Side-chain replacements in a minibinder for SixA

The target is the phosphohistidine phosphatase SixA from unclassified Elusimicrobiota.

Target sequence: MNELVFLRHGAALSVQESGASNDRGRRLAPEGKAQAELSARRLEAAGFSPEIIISSPYSRALETADIAAGRFPSAKRVSVEDLASPPSLTGVLQAIESAAGAAPSVLVVGHQPTLGALTAVLLKDPVPPLSTGSFAYLKLPLGLAGDSAELVEFFTPDDAS

Starting binder sequence: MNLKEMIELVKAIMDDVWEAHDLIDDKIHKLQKELKKKGEEEALKKLKKVSHNFNAGVAIILEELAAVIKALKKELRKEEGGDDN

Backbone model:
Amino acid sequence: MNELVFLRHGAALSVQESGASNDRGRRLAPEGKAQAELSARRLEAAGFSPEIIISSPYSRALETADIAAGRFPSAKRVSVEDLASPPSLTGVLQAIESAAGAAPSVLVVGHQPTLGALTAVLLKDPVPPLSTGSFAYLKLPLGLAGDSAELVEFFTPDDAS
Amino acid sequence: MNLKEMIELVKAIMDDVWEAHDLIDDKIHKLQKELKKKGEEEALKKLKKVSHNFNAGVAIILEELAAVIKALKKELRKEEGGDDN
């Protein structure tokens, strides 16, 4: 794994507005869909081309990953439960690495605070919280375990609109 | 309550923290957008600091709760005959 993007799901409707029975079923708001589309276009323009899209199984993350997949149609899709209710930051990284296999470029769609915390740990540097639809784009010259992460871009779609 | 039940309770606490964080963060985000729209720059700056501290604090809490589970699992292995040589 040499490229890693952490993408937070777009803005979501309430449980009631989604017609859902609980938080897991909250769907993207129209604004959240627009955020996801803008972030996917920004990643494509930056030359990012993931072999796999790994997402939380929560509806808002799956829908965000669906929109990204429209820009990256060759990417494999998988959902990972540990992105929704992680056992630990180390556990989430292990689940991401296991799901990615040999893929050199990986897109991860998930939630705060986990994505911001993972970004800060990998960079060994504080980062702003990811707002809805934001991403952190990392290069990993020595792989995920190689302690070599570099920030390529931190993009916030609401600031670009 | 036995060790297995304690581990499950800590997991339930972590799940509740996770879901509460997501709902609270959504409200903070909505308020940030309204403050920006109205040009309330000082309030917006303060709310962004709240958002930063909240996200960092929740991440710490989740890591510490995970460490509690790890400690309980170690004790459970001792009870199930996982004692040293």
């Amino acid at each position: 794994m040499n490229e890693l993007v952490f993408l937070r799901h777009g803005a979501a409707l309430s449980v009631q507005e989604s017609g859902a029975s609980n938080d897991r079923g909250r769907r993207l708001a129209p604004e959240g869909k627009a955020q996801a589309e803008l972030s996917a276009r920004r990643l494509e323009a930056a030359g990012f081309s993931p072999e796999i899209i790994i997402s939380s199984p929560y509806s808002r993350a799956l829908e965000t990953a669906d929109i990204a997949a429209g820009r990256f149609p060759s990417a494999k899709r998988v959902s990972v439960e540990d992105l929704a209710s992680p056992p630990s930051l180390t556990g989430v990284l292990q689940a991401i690495e296991s799901a990615a296999g040999a893929a050199p470029s990986v897109l991860v769609v998930g939630h705060q605070p986990t994505l911001g915390a993972l970004t800060a740990v990998l960079l060994k540097d504080p980062v702003p919280p990811l707002s809805t639809g934001s991403f952190a784009y990392l290069k990993l010259p020595l792989g995920l375990a190689g302690d070599s992460a570099e920030l390529v871009e931190f993009f916030t779609p609401d600031d670009a609109s | 309550m036995n060790l297995k039940e304690m581990i499950e309770l800590v997991k339930a606490i972590m799940d509740d923290v996770w879901e509460a964080h997501d709902l609270i963060d959504d409200k903070i985000h909505k308020l940030q957008k309204e403050l920006k729209k109205k040009g309330e720059e000082e309030a917006l700056k303060k709310l962004k600091k709240v958002s930063h501290n909240f996200n960092a604090g929740v991440a710490i809490i989740l890591e510490e709760l995970a460490a509690v589970i790890k400690a309980l699992k170690k004790e459970l292995r001792k009870e199930e005959g996982g004692d040293d040589n």

All structures and binding effects here are predictions drawn from computer-modelled interfaces, not measurements.

1. Problem: Binder L23 grazes target R26, and binder E63 grazes target L89. What follows from the replacements L23E and E63Y? Solution: The candidate is predicted to bind far worse, so the starting design remains the parent sequence. It has no reliable modelled pose, and the faint original contacts do not explain so large a loss.

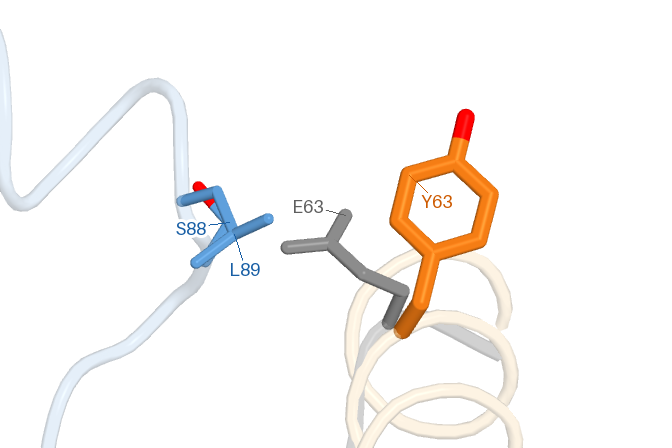
E63Y overlaid on the parent pose near target S88 and L89, with the old side chain gray, the new one orange and target residues blue. Here and below, any dashes link polar atoms that lie close in one sampled model; the text goes by what most predictions agree on, which may be fewer bonds.

2. Problem: Binder H52 and N55 both rest against target P129, and N55 hydrogen-bonds to target Q112. How do H52I and N55H fare? Solution: The pair is predicted to be neutral and is not kept. Both new side chains still meet P129, and H55 leans on Q112 without the hydrogen bond. Preserved packing may be enough to offset that loss.

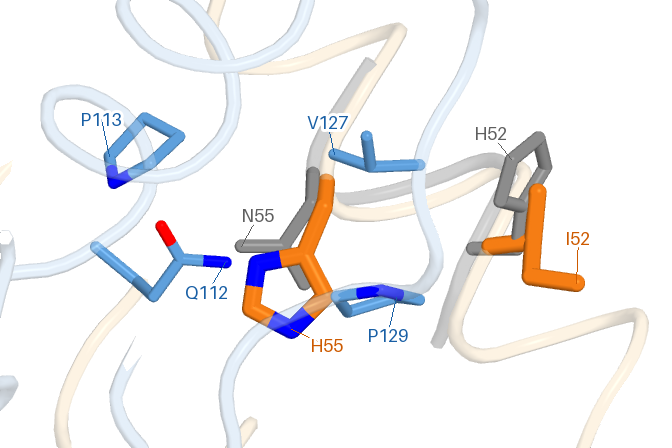
N55H and H52I beside target Q112, P113 and P129.

3. Problem: Binder D22 forms salt bridges with target R26 and R60, close to the like-charged target D23, while binder D25 pairs with target R8. What do D22E and D25T do? Solution: They are predicted to be deleterious, and the parent sequence stands. The candidate cannot be placed with confidence. Glutamate keeps the charge but reaches farther, and threonine removes it, so either could upset the pairing with the arginines.

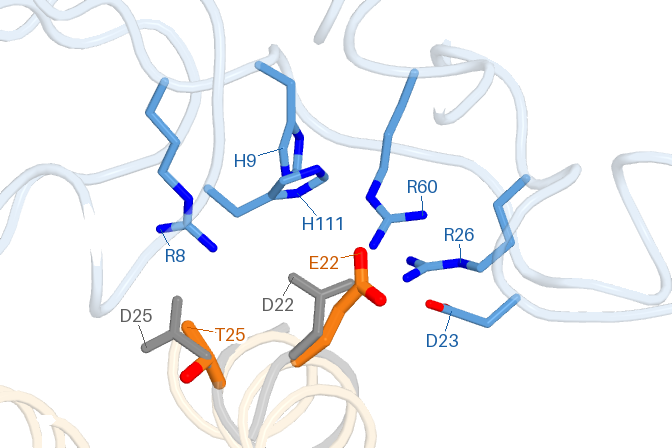
D22E and D25T overlaid on the parent pose near target R8, R26 and R60.

4. Problem: Binder H29 lies against target S131, and binder H52 against target P129. What is the effect of H29Q with H52Y? Solution: This candidate is predicted to bind far better and becomes the parent sequence. Q29 keeps the S131 contact and hydrogen-bonds to target D158 and to both the backbone and side chain of target T132. Y52 spans target P126 and P129, although binder K33 loses its salt bridge to target E31. The new hydrogen bonds and the broader ring against the prolines may both contribute.

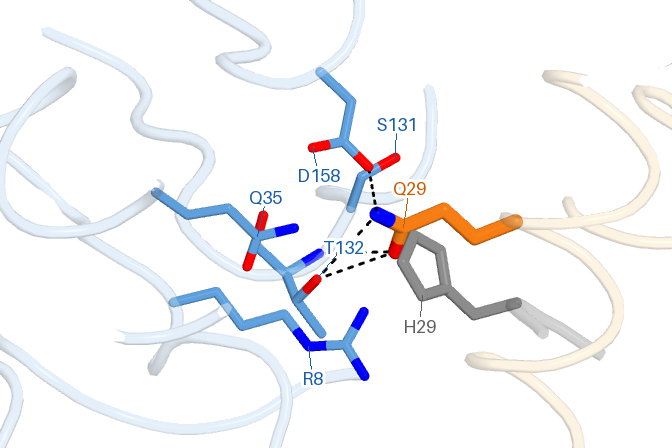
H29Q beside target S131, T132 and D158.

5. Problem: Binder Q29 now touches target S131 and hydrogen-bonds to target T132 and D158. How does Q29L compare? Solution: Binding is predicted to be worse, so glutamine stays. Leucine still meets S131, but its side chain cannot form hydrogen bonds. Binder H21 and E63 also lose their bonds to the backbones of target Q112 and L89, respectively. Because the two side chains are similar in size, the polar amide seems to be what matters.

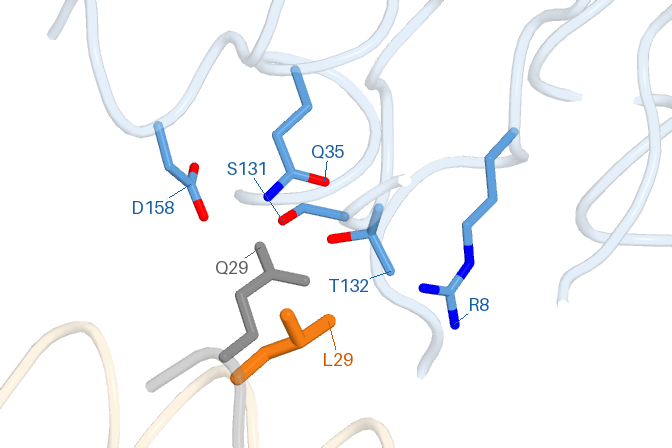
Q29L beside target S131, T132 and D158.

6. Problem: Binder W18 nestles among target A84, P86, H111 and P113 and hydrogen-bonds to the A84 backbone, while binder E63 bonds to the backbone of target L89. What happens with W18E and E63N? Solution: The pair is predicted to be strongly deleterious and is dropped. E18 only brushes A84, and N63 has no lasting contact. Exchanging a large ring for a charge in a mostly nonpolar site is a likely cause, though this candidate does not separate the replacements.

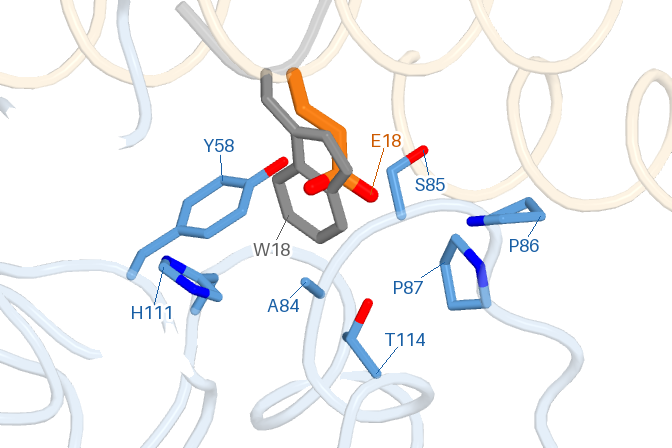
W18E among target A84, P86 and H111.

7. Problem: Binder D15 skims target Y58, binder Y52 covers target P126 and P129, and binder A59 sits against target P113. What comes of D15F, Y52E and A59S? Solution: The candidate is predicted to bind worse, leaving the parent sequence unchanged. F15 gains contact with target S85 and P86, and binder D26 pairs with target R26, but E52 loses P126 and S59 only grazes target P113 and A117. Poorer coverage of those two prolines plausibly outweighs the gains.

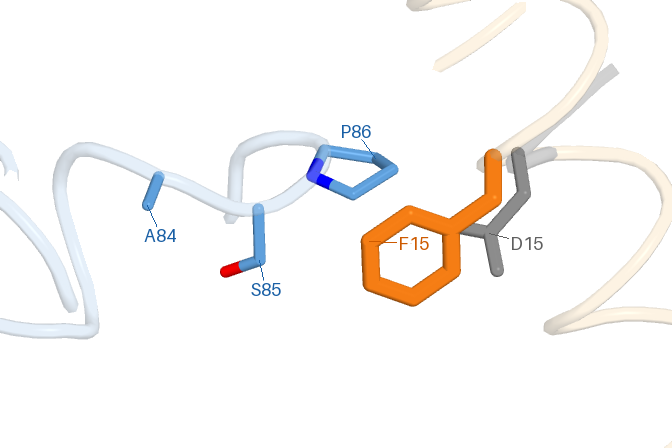
D15F near target A84, S85 and P86, with the parent overlaid on the candidate's pose.

8. Problem: Binder D26 has no stable partner in the parent sequence. Binder N55 hydrogen-bonds to target Q112 and touches target P113 and P129, and binder V58 also meets P113. How do D26L, N55R and V58T fare? Solution: Far worse binding is predicted, and none is kept. No dependable pose emerges. Arginine may crowd the site and threonine may suit the proline less than valine does, but the cause is unresolved.

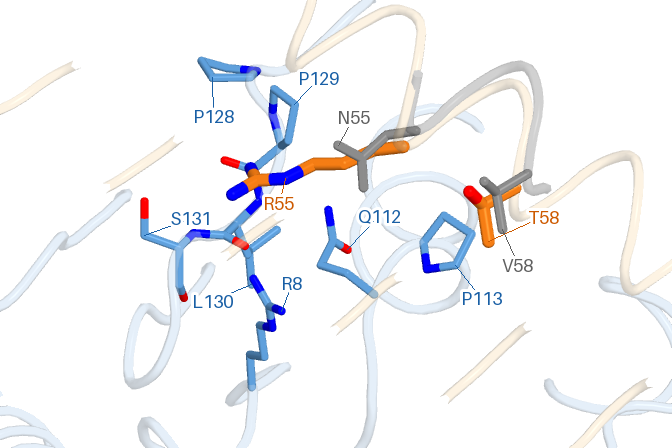
N55R and V58T overlaid on the parent pose near target Q112, P113 and P129.

9. Problem: Binder W18 contacts target A84, P86, H111 and P113, with a hydrogen bond to the A84 backbone. What does W18F do alone? Solution: The replacement is predicted to be beneficial and enters the parent sequence. F18 touches the same residues without the hydrogen bond, and binder E63 now rests against target L89. The bond appears dispensable, and the smaller ring may fit more comfortably.

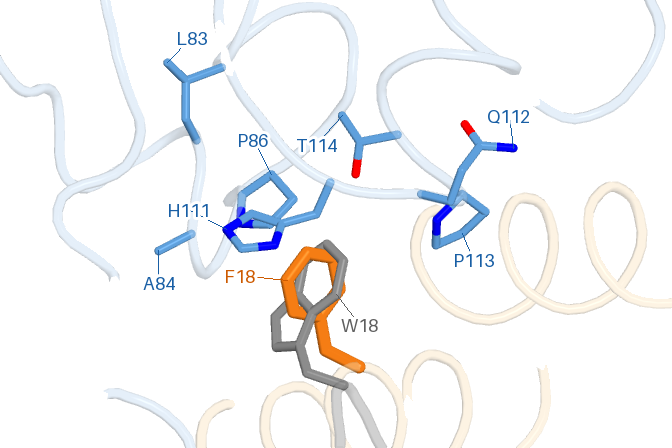
W18F among target A84, P86, H111 and P113.

10. Problem: Binder Y52 lies across target P126 and P129, while binder N55 touches P129 and hydrogen-bonds to target Q112. What follows from Y52T and N55H? Solution: Together they are predicted to be deleterious and are set aside. H55 preserves the contacts of asparagine, but T52 no longer reaches P126, and binder Q29 loses its bond to target D158. Since N55H was part of a neutral pair in candidate 2, losing the tyrosine ring is the likelier cause.

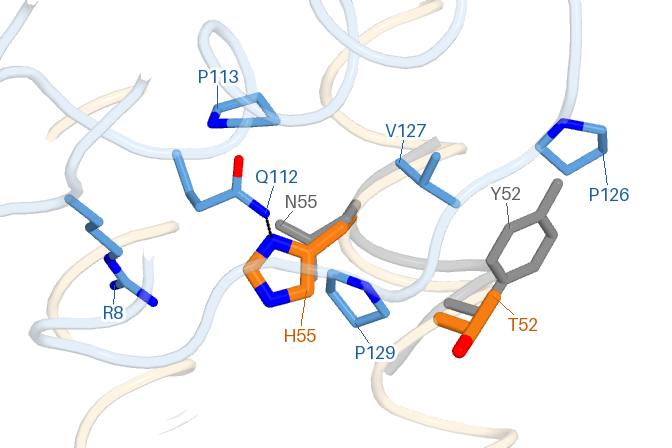
N55H and Y52T beside target Q112, P126 and P129.

11. Problem: Binder N85, in the loop that ends the chain, makes no persistent contact with the target. What is the effect of N85D? Solution: It is predicted to be neutral, and the parent sequence keeps asparagine. D85 also finds no partner, so its charge probably lies too far away to matter.

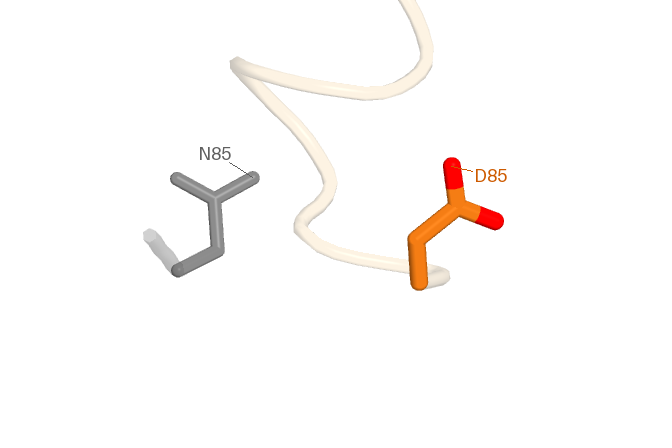
N85D with the parent overlaid on the candidate's pose and no target residue near enough to draw.

12. Problem: Binder D25 forms a salt bridge with target R8, and binder S51 lightly touches target P129. How do D25N and S51A compare? Solution: The candidate is predicted to bind far worse and is discarded. Its pose is uncertain. Asparagine has nearly the shape of aspartate but no charge, which suggests that the pairing with R8 matters, although S51A could share responsibility.

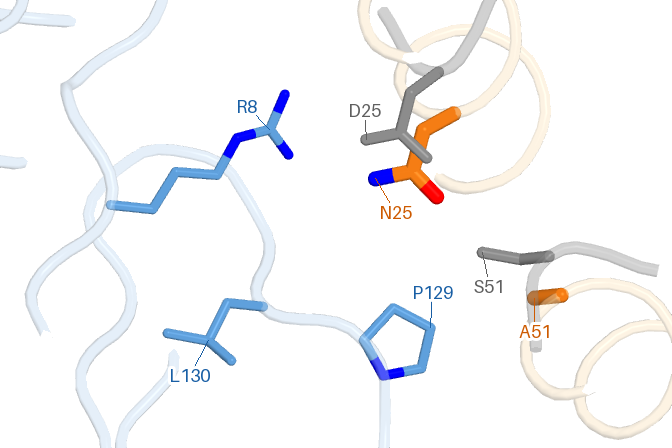
D25N and S51A near target R8, P129 and L130.

13. Problem: Binder D15 hydrogen-bonds to target S85, binder F18 sits among target A84, P86, H111 and P113, and binder N55 bonds to target Q112 beside P129. What do D15H, F18M and N55V do? Solution: They are predicted to be deleterious, so the parent sequence holds. H15 merely skims target Y58, M18 retains only P86, and V55 meets P113 and P129 without bonding to Q112. Binder Q29 also loses packing against target T132 and its bond to target D158. The cost may be spread over these losses.

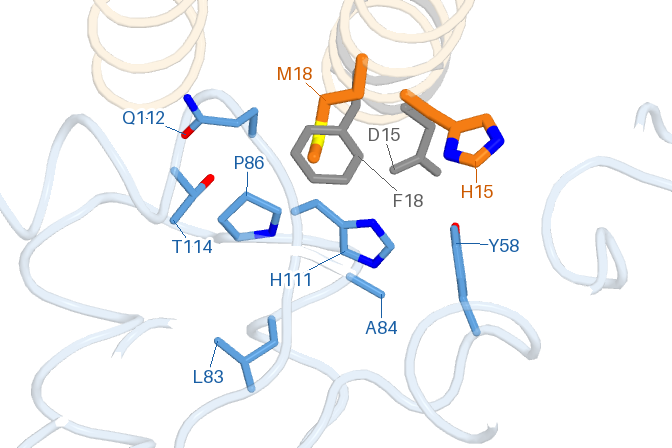
F18M and D15H near target Y58, A84, P86 and H111.

14. Problem: Binder F18 contacts target A84, P86, H111 and P113, binder D26 forms a salt bridge with target R26, and binder K33 forms one with target D158. What happens with F18L, D26F and K33I? Solution: The candidate is predicted to bind better, and all three replacements pass into the parent sequence. L18 touches only P86, F26 settles against target A11, and I33 just brushes D158. New nonpolar contact at position 26 may help, but with the salt bridges gone, the contacts do not readily explain the gain.

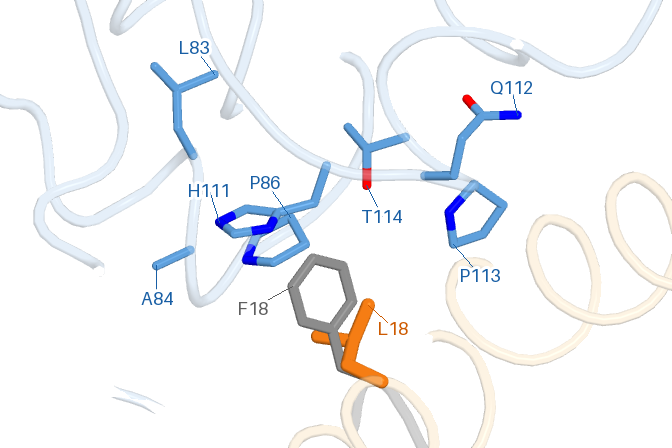
F18L among target A84, P86, H111 and P113.

15. Problem: Binder E19 presses against the like-charged target D23, and binder L62 rests on target P113. What comes of E19K and L62R? Solution: The pair is predicted to be strongly deleterious and is not carried forward. No trustworthy pose is available. Lysine would be expected to relieve the repulsion, so suspicion falls on the long, charged arginine beside the proline, but neither replacement is tested alone.

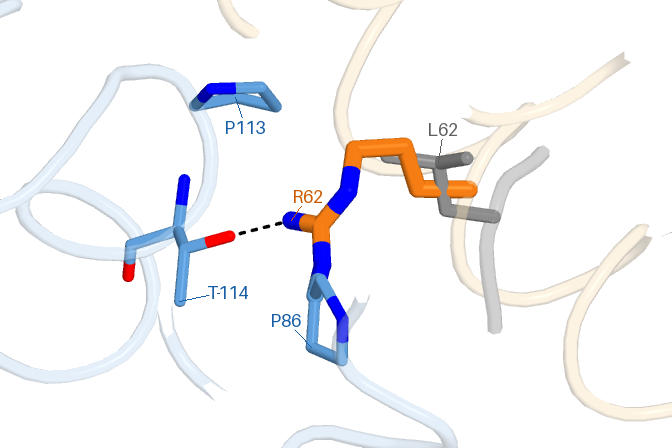
L62R near target P86, P113 and T114.

16. Problem: Binder M14 grazes target P86, which is also the only partner of binder L18. How do M14A and L18F fare? Solution: They are predicted to be beneficial, and the candidate becomes the parent sequence. A14 lies against P86 and hydrogen-bonds through its backbone to target S85, while F18 meets target Y58, A84, S85, P87 and H111. Binder K30 gains a salt bridge to target E31, and binder N55 and L62 reach target P113 and P87, respectively, though binder E63 loses packing against target L89. The small alanine may let the helix settle closer to this target loop, giving the ring a different seat.

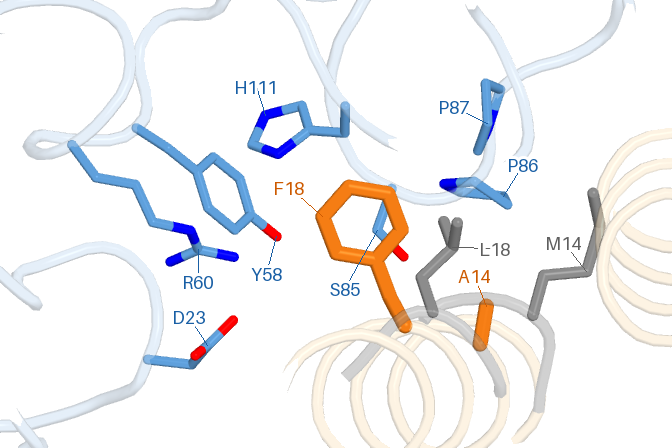
L18F and M14A beside target Y58, S85, P86, P87 and H111.

17. Problem: Binder E63 touches target S88 and hydrogen-bonds to the backbone of target L89. What does E63N do alone? Solution: Predicted binding is about the same, so glutamate stays. N63 keeps the backbone bond, which apparently needs no charge. This points to W18E as the main liability in candidate 6, although the parent sequence differs.

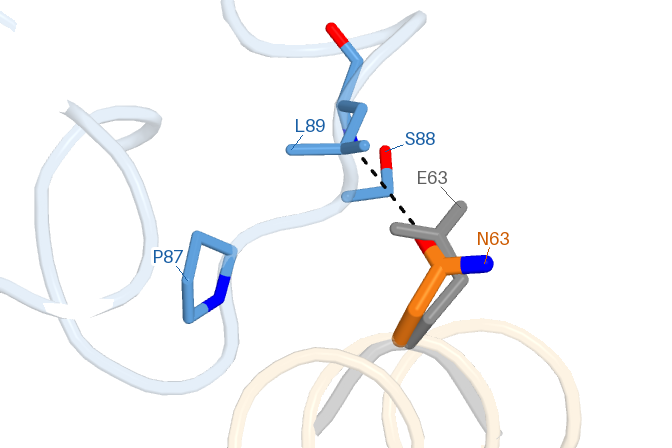
E63N beside target P87, S88 and L89.

18. Problem: Binder D22 forms salt bridges with target R8, R26 and R60 and hydrogen-bonds to target H9, while binder A66 sits against target P86. What follows from D22L and A66Y? Solution: The candidate is predicted to bind far worse, and the parent sequence is retained. It adopts no convincing pose. Leucine cannot balance the arginines' charge, and tyrosine may be too large for the space alanine occupies, so either could be responsible.

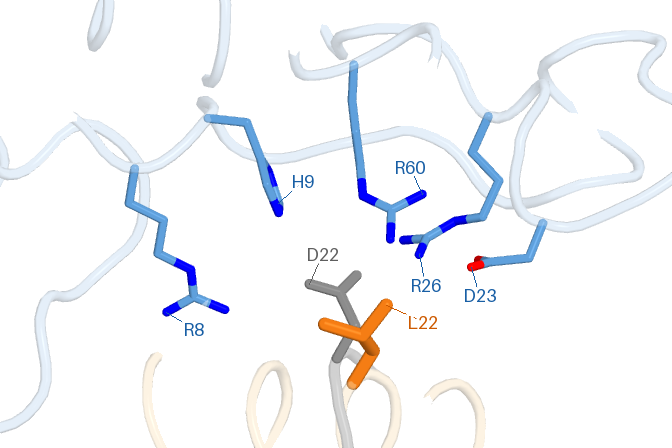
D22L overlaid on the parent pose near target R8, H9, R26 and R60.

Candidate 16 ranks best overall. It carries M14A, W18F, D26F, H29Q, K33I and H52Y, has a confidently modelled interface, and is predicted to bind far better than the starting design.

Final binder sequence: MNLKEMIELVKAIADDVFEAHDLIDFKIQKLQIELKKKGEEEALKKLKKVSYNFNAGVAIILEELAAVIKALKKELRKEEGGDDN

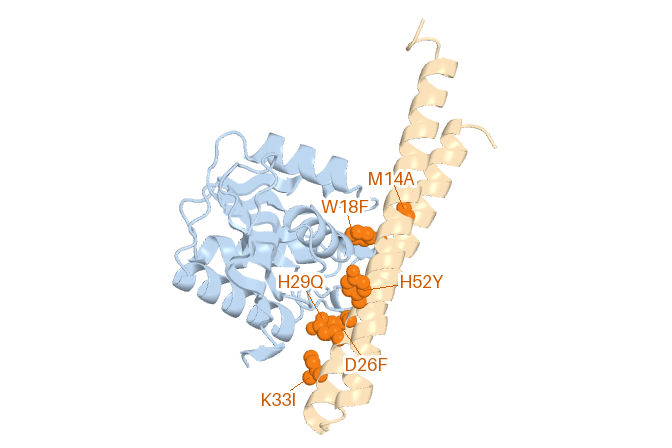
The whole final complex, with the target pale blue, the binder pale orange and side chains that differ from the start as orange spheres.

On the binder's first helix, the predictions favor aspartates at positions 22 and 25, facing the cluster of target R8, R26 and R60, and glutamine at 29 to hydrogen-bond with target T132 and D158. Binder position 18 suits a hydrophobic side chain near target A84 to P87 and H111, preferably phenylalanine accompanied by alanine at 14. Nonpolar residues at binder positions 26 and 33 are supported only as part of a group.

On the second helix, the predictions favor covering the target's prolines: binder Y52 against target P126, binder V58, A59 and L62 around target P113, and binder N55 touching target P113 and P129 while bonding to Q112. Binder position 63 accepts glutamate or asparagine.

The predictions argue against trading the amide at binder position 29 for leucine. With less certainty, because the replacements come in combination, they also disfavor altering binder D22 or D25, placing a charge at 18, 55 or 62, exchanging Y52 for a smaller polar residue, and adding a bulky ring at 63 or 66.